A glutamate on one of the target's strands marked the site, with two aromatic rings and a lysine from the starting binder gathered around it. The target was a DUF6916 domain-containing protein from Sandaracinus amylolyticus. Every structure and binding outcome here was predicted by computer, and none was measured in an assay.

Target sequence: MSERLDVSRYRALEGREFTLAPTSDDERWTLSLVLESVRDLGTRDGLSCYSLVFAQREGQSYAPQGTHRLTCSELGEQVLLVVPIGPGPGARMRYEVIFN

Starting binder, a 91-residue minibinder: GLEEIEEELERALEENSFSPEDRIMMYKIFFYYKYFRFALEEGMKDDVREAARIIRRMARKFLEEGRPESEEAARLLRELLEALEEILEEL

Co-folded model of the target and the binder:
Amino acid sequence: MSERLDVSRYRALEGREFTLAPTSDDERWTLSLVLESVRDLGTRDGLSCYSLVFAQREGQSYAPQGTHRLTCSELGEQVLLVVPIGPGPGARMRYEVIFN
Amino acid sequence: GLEEIEEELERALEENSFSPEDRIMMYKIFFYYKYFRFALEEGMKDDVREAARIIRRMARKFLEEGRPESEEAARLLRELLEALEEILEEL
């Protein structure tokens, strides 16, 4: 089932908390992320294309690059490729998800 | 260096001088470049090689297709490819 949402749904969620968790039952970590920014990349083949950048709430531990479970109360759970892109100001790790 | 390339890529994307299709691909390259930079700063050699491989494949194909249409952006991609090659040689 396609879950590609319009970019406007995510713009409405800037500042909201998301939970990141592994897909494997052998791993038991969770991270709290805040949706920091949404970049609209336009439409291709009738699909909204965009980028989401999340900031981690806490310090040094971070998730590796991979397909992970991303959850918020408004949208439920999505399983997406999530990529760490390094700390920004304040040394909080950032993660990016791209829909292209 | 790489910091200058990153700043130029970001500026090019923000100025919105691209066709829609060029913009999507340039941002995709920029996305993997940010991953590459993080991996390099952390000393994660396998991730550096993987990110660089992805960037090189995308950028070379894009340039072979005569894209992006912006000559300034095309030059920037060629500079990126040269920088990646130099870094990979030292890993």

That glutamate was Glu96, and the binder's second helix lay across the strands around it. Binder Ile24 and Tyr27 covered one end, near target Leu41, while Phe31, Lys34, Tyr35 and Phe38 continued toward target Val83 through Pro87. This design was the first running best, and all mutations below were in the binder.

Lys28His + Phe38Trp + Met44Tyr appeared to compromise predicted binding severely. Lys28 had rested on target Asn100, Phe38 on Tyr62, Met93 and Pro84 through Pro87, and loop residue Met44 had grazed Tyr62. The variant could not be placed reliably, leaving no new contacts to explain the loss.

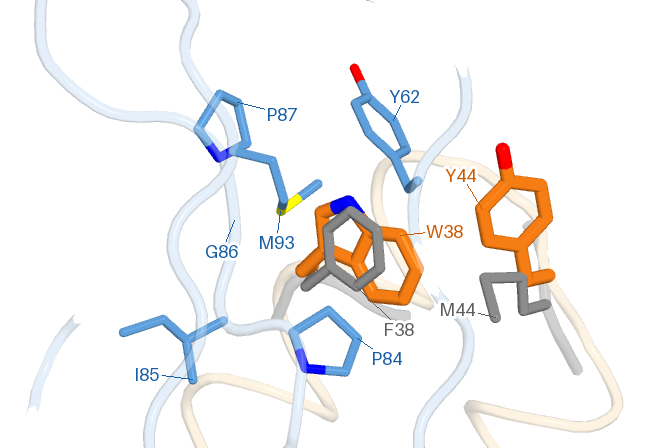
Phe38Trp and Met44Tyr by target Tyr62, Pro84 and Met93, with old side chains gray, new ones orange and target residues blue. Here and below, any dashes link polar atoms that lie close in one sampled model; the text follows the consensus of the predictions, so the two can differ.

With Leu13Phe + Phe38Lys, the binder was predicted to bind far less avidly. Leu13, on the first helix, had only brushed target Arg39. No dependable complex emerged, perhaps because a flexible, charged lysine was a poor substitute for a ring on the largely nonpolar patch beneath position 38.

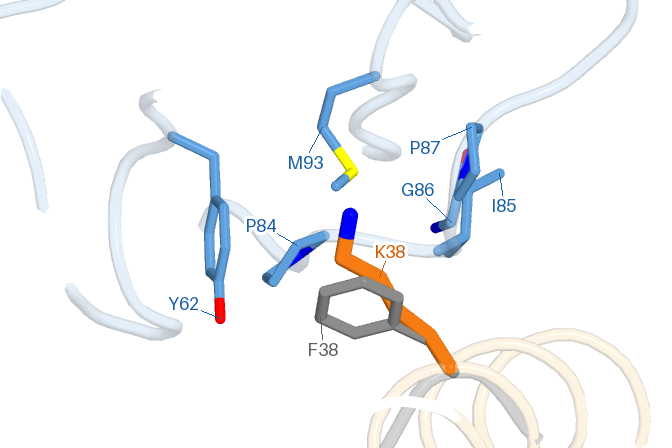
Phe38Lys, overlaid on the earlier pose, by target Tyr62, Pro84 and Met93.

Phe31Tyr + Tyr32Glu was predicted to be much looser than the running best. Phe31 had lain against target Val83, Glu96 and Ile98, while Tyr32 skimmed Leu81. The new arrangement was uncertain, but an added hydroxyl and a negative charge may have been hard to accommodate near those greasy side chains.

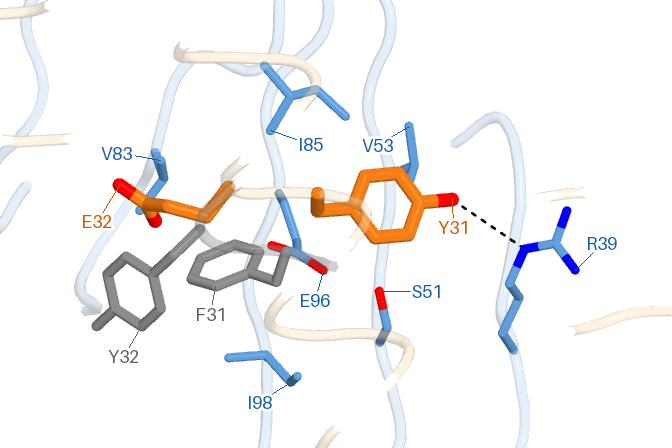
Phe31Tyr and Tyr32Glu near target Val83, Glu96 and Ile98.

Had Phe31Lys + Lys34Ile + Tyr35Asn been adopted, the modelled hold on the target would have been far weaker. Lys34 had formed a salt bridge with target Glu96 and leaned on Ile85, and Tyr35 had covered Gln65 and Val83. Removing that charge and two rings together plausibly explained why the binder found no settled position.

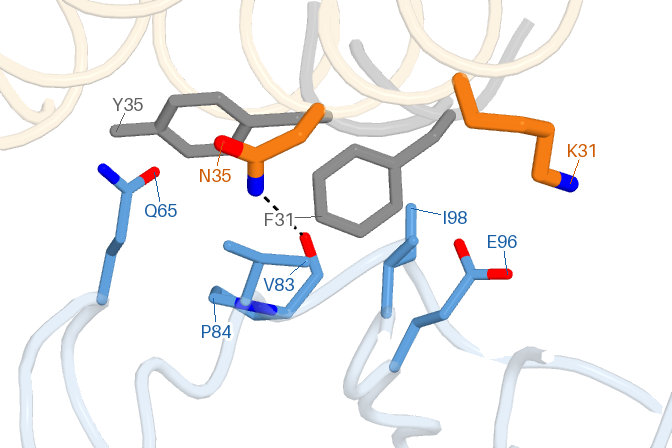
Phe31Lys and Tyr35Asn near target Gln65, Val83 and Glu96.

Carrying Arg23Met + Tyr27Phe + Phe38Asn, the predicted complex appeared much less stable. The mutations removed a like-charge pairing with target Arg39, but also the hydroxyl through which Tyr27 had bonded to target Ser51 and Glu96, and the ring at 38. No trustworthy model resulted, though small, polar asparagine seemed unlikely to cover that ring's patch.

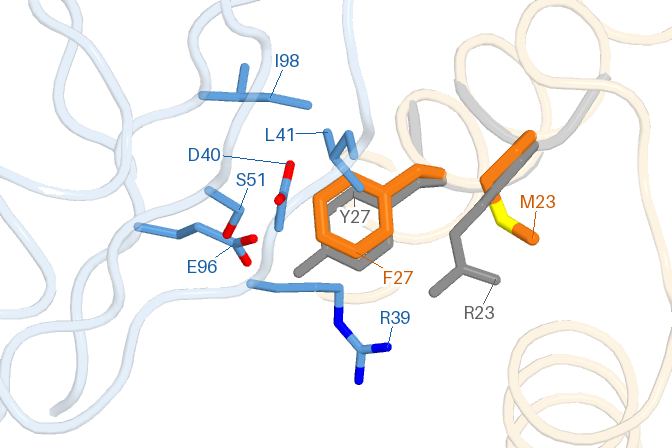
Tyr27Phe and Arg23Met, overlaid on the earlier pose, near target Arg39, Ser51 and Glu96.

The computed call for Tyr27Leu + Phe31Trp was a large loss. Both original rings had touched target Glu96 and Ile98, one helical turn apart. Tryptophan may have been too bulky for this shared space, although the poorly defined complex could not separate its effect from leucine's.

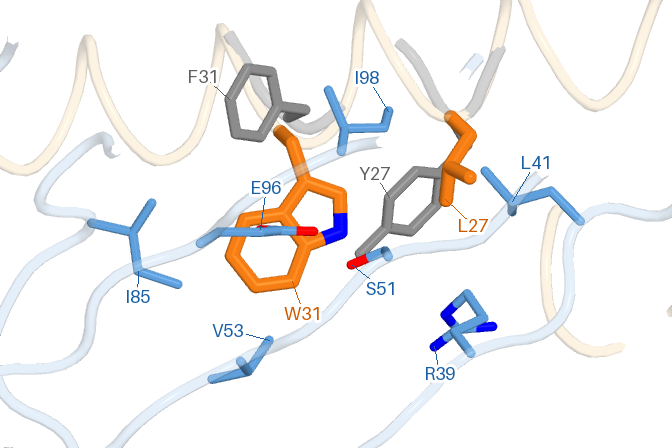
Phe31Trp and Tyr27Leu, overlaid on the earlier pose, near target Glu96 and Ile98.

Lys28Arg + Tyr35Trp appeared to damage predicted binding badly. Both were conservative, keeping a positive charge by target Asn100 and an aromatic by Gln65 and Val83. Yet the binder no longer docked convincingly, suggesting that shape mattered as well as chemical class.

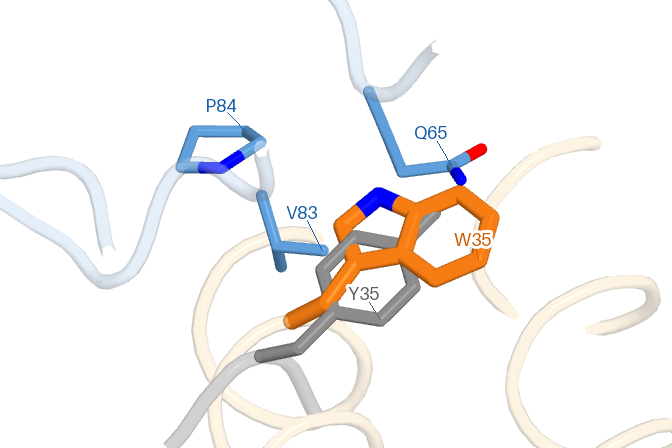
Tyr35Trp beside target Gln65, Val83 and Pro84.

With Glu14Asp + Glu21Lys + Phe38Arg, modelled avidity fell sharply. Glu14 had scarcely reached target Arg39, and Glu21 had no lasting partner. With no reliable new contacts to inspect, suspicion fell on again putting a charge where Phe38 had packed.

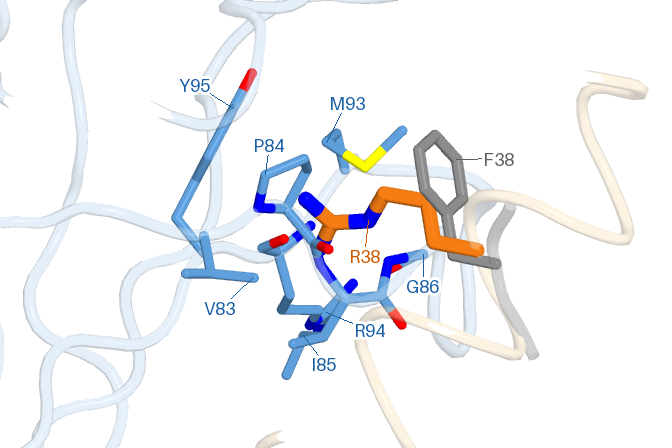
Phe38Arg, overlaid on the earlier pose, near target Pro84, Ile85 and Met93.

Ile24Ala + Tyr32His + Lys34Tyr came out far looser in the prediction, with no clear binding geometry. Ile24 had nestled against target Leu41, Arg44 and Cys49, which alanine's single methyl could probably not span. Giving up the salt bridge from Lys34 to target Glu96 may have added to the cost.

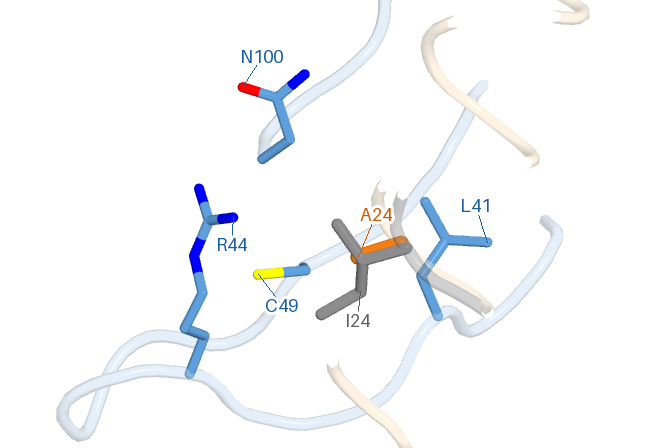
Ile24Ala, overlaid on the earlier pose, near target Leu41, Arg44 and Cys49.

Adopting Glu14Asp + Ser17Met + Ile24Val would have greatly weakened the predicted grip. Loop residue Ser17 had no regular target contact, and the other two mutations each removed just one carbon. The old contacts did not explain this result, and the new ones were unresolved.

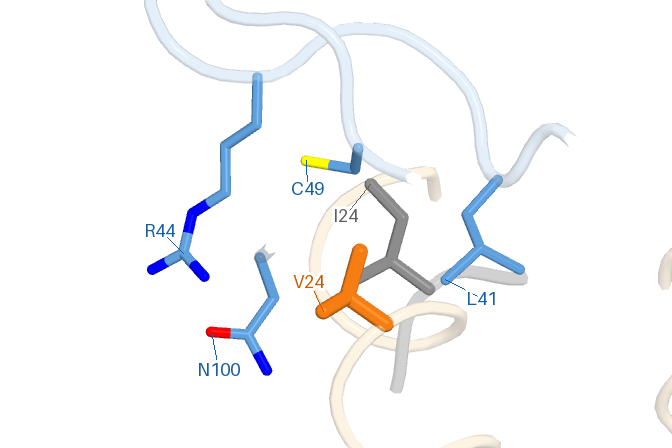
Ile24Val near target Leu41, Arg44, Cys49 and Asn100.

Carrying Glu10Asp + Ile87Val, the modelled complex appeared more stable, and this variant became the running best. Glu10 had lacked a steady partner, whereas Asp10 formed a salt bridge with target Arg39. Binder Arg23 no longer sat close to that same positive charge, and Ile24 left target Leu41, now resting on Arg44, Cys49 and Asn100. Position 87, on the fourth helix, stayed out of the interface. Better charge pairing was the likely reason, though neither mutation was tested alone.

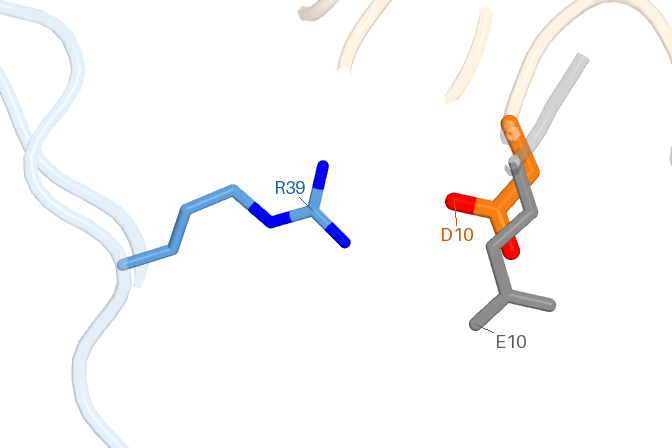
Glu10Asp beside target Arg39.

For Ile24Phe + Lys34Gln + Tyr35Arg, the computed verdict was a heavy loss against the new running best. The variant enlarged the side chain by target Cys49, neutralized the partner of Glu96 and put a charge over Val83. Any of these could have accounted for its failure to dock with certainty.

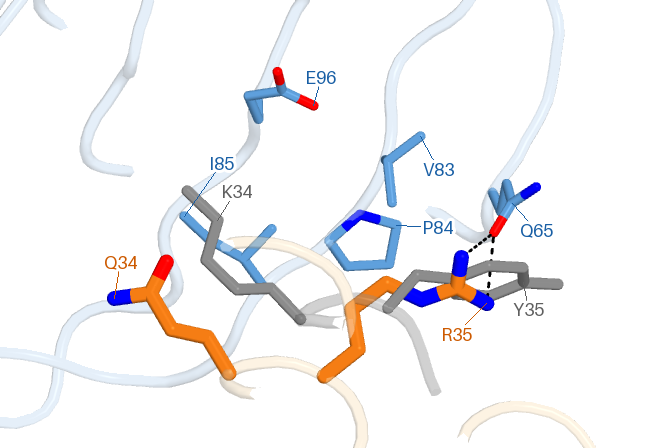
Tyr35Arg and Lys34Gln near target Gln65, Val83 and Glu96.

Tyr27Ala + Lys28Gln + Phe31Lys appeared to undermine predicted binding drastically, leaving the complex ill defined. Tyr27 and Phe31 had together covered target Leu41, Val83 and Ile98, with Lys28 alongside on Asn100. A methyl and a charged chain probably left too little nonpolar surface in the middle of the interface.

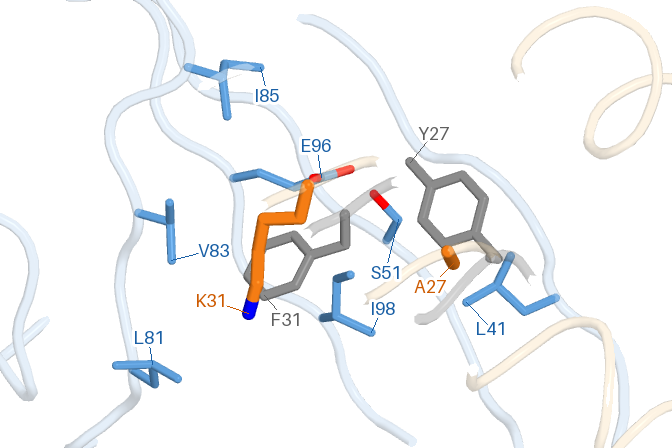
Phe31Lys and Tyr27Ala near target Leu41, Val83 and Ile98.

With Ile24Lys + Tyr35Ser + Glu42Met, the binder was expected to bind much less avidly. Glu42 had made no consistent contact. Although no credible model showed it, Lys24 may have been repelled by target Arg44, and serine was probably too short to replace tyrosine on target Gln65 and Val83.

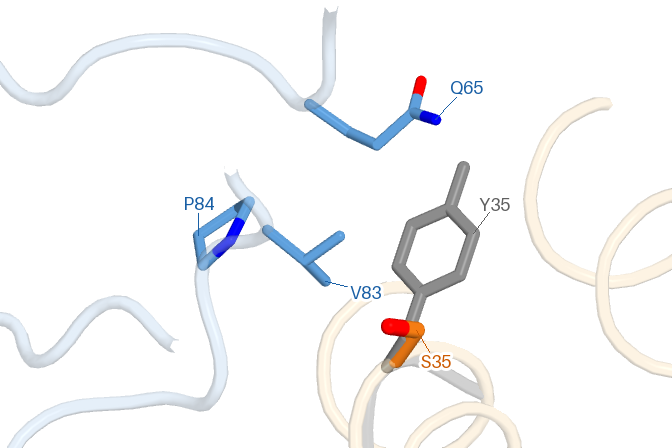
Tyr35Ser, overlaid on the earlier pose, near target Gln65, Val83 and Pro84.

Glu14Ile + Tyr27Phe + Lys28Phe was modelled as far looser than the running best. It removed an acid near target Arg39, the hydroxyl bonded to Ser51 and Glu96, and the lysine on Asn100. The binder's placement became doubtful, so extra hydrophobicity alone was evidently not enough.

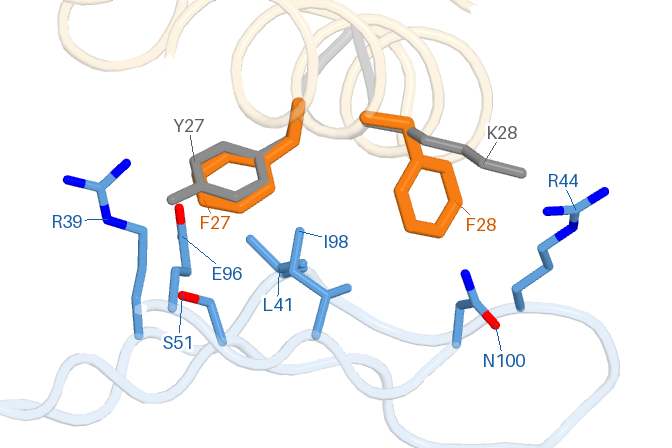
Tyr27Phe and Lys28Phe near target Ser51, Glu96 and Asn100.

Taking up Tyr27Phe + Tyr35Gln + Asp47Ser would have left the predicted hold far weaker, again without a firm pose. Asp47, on the third helix, had no steady target partner. Phe27 perhaps kept a bulky ring against polar target Ser51 and Glu96 without being able to bond to them, while Gln35 gave up the ring over Val83.

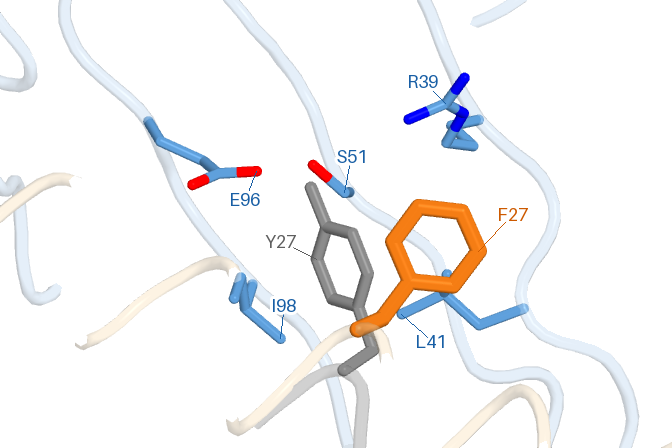
Tyr27Phe near target Arg39, Ser51 and Glu96.

Carrying Ile24Val + Met25Glu, the predicted complex appeared far more stable, and this became the running best. Val24 kept isoleucine's contacts with target Arg44, Cys49 and Asn100. Met25 had had no regular partner, but Glu25 formed a salt bridge with Arg44. Binder Asp10 also gained a hydrogen bond involving backbone with target Arg39, and Arg23 settled on target Leu41. The new charge pair was a plausible cause, especially as Val24 had earlier appeared in a losing combination.

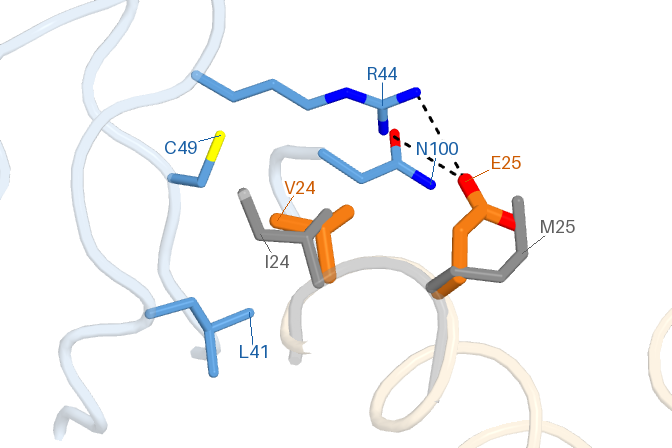
Ile24Val and Met25Glu near target Arg44, Cys49 and Asn100.

The computed call for Tyr27Val + Phe31Ile + Phe38Trp was a gain, and all three were carried forward. Val27 kept target Leu41 and Ile98 but gave up Arg39 and the hydrogen bonds to Ser51 and Glu96. Ile31 retained phenylalanine's partners, while Trp38 lay on target Tyr62, Pro84, Gly86 and Met93, losing Ile85. Binder Val24 shifted from target Cys49 to Leu41, Lys28 reached target Ile98, and Tyr32 hydrogen-bonded to target Gln65.

The Glu25 salt bridge and Asp10's backbone hydrogen bond disappeared. Shrinking both central rings together may have let the helix reseat more snugly. Tyrosine's hydrogen bonds were thus dispensable in this setting, and Trp38, part of an earlier loss, could be accommodated.

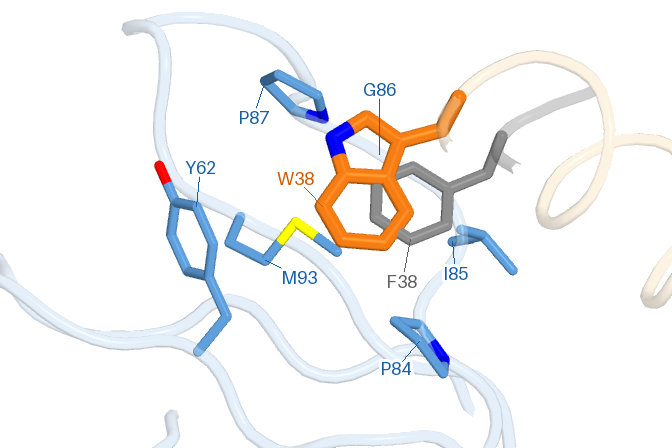
Phe38Trp by target Tyr62, Pro84, Gly86 and Met93.

Leu13Ile + Glu14Asp + Tyr32Gln appeared to boost predicted binding and was kept. Ile13 packed against target Arg39, which leucine had only grazed, and Asp14 added a salt bridge to it. Gln32 preserved the hydrogen bond to target Gln65 without tyrosine's packing on Gln65 and Val83. Binder Pro20 met target Thr43 and Val24 regained Cys49, although Ile31 lost target Ile98 and Glu21 approached the like-charged target Asp45. Enclosing Arg39 probably helped, but Asp14 had also featured in two losses, so its value seemed to depend on context.

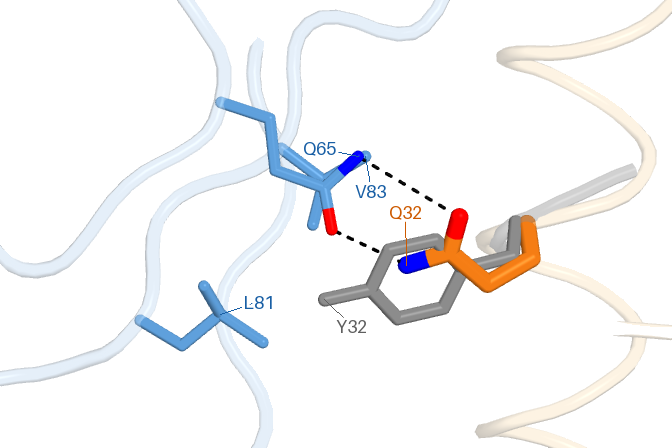
Tyr32Gln near target Gln65, Leu81 and Val83.

That variant was the best overall, with a confidently modelled interface and far better predicted binding than the start.

Final binder: GLEEIEEELDRAIDENSFSPEDRVEMVKIFIQYKYFRWALEEGMKDDVREAARIIRRMARKFLEEGRPESEEAARLLRELLEALEEVLEEL

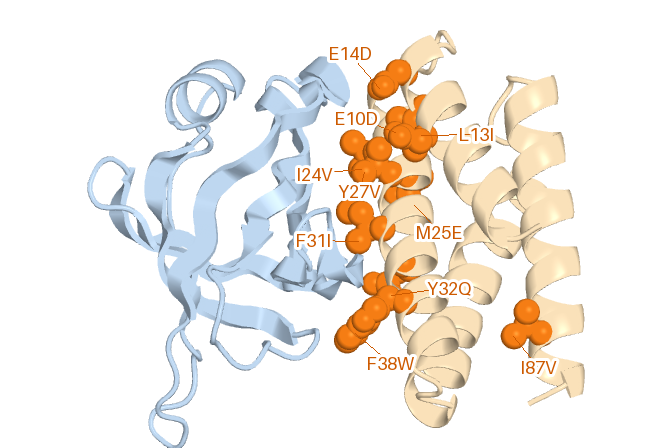
The final complex, with the target pale blue, the binder pale orange and side chains that differ from the start as orange spheres.

The predictions favored a binder that met target Arg39 with short acids at 10 and 14 and a branched hydrophobe at 13. Along the second helix, they favored compact, branched side chains at 24, 27 and 31 over target Leu41, Cys49, Ile98 and Val83. Beyond these came a hydrogen-bonding group at 32 for target Gln65, lysine at 34 for Glu96, tyrosine at 35 over Val83, and a large aromatic at 38 against Tyr62, Pro84 and Met93. An acid at 25 accompanied the largest gain, though its bridge to target Arg44 did not last.

The predictions disfavored combinations that put positive charge at 24, 31, 35 or 38, alanine at 24 or 27, or phenylalanine at 27, as well as those replacing Lys28, Lys34 or Tyr35. Because mutations always came in groups, these preferences described combinations more securely than single residues.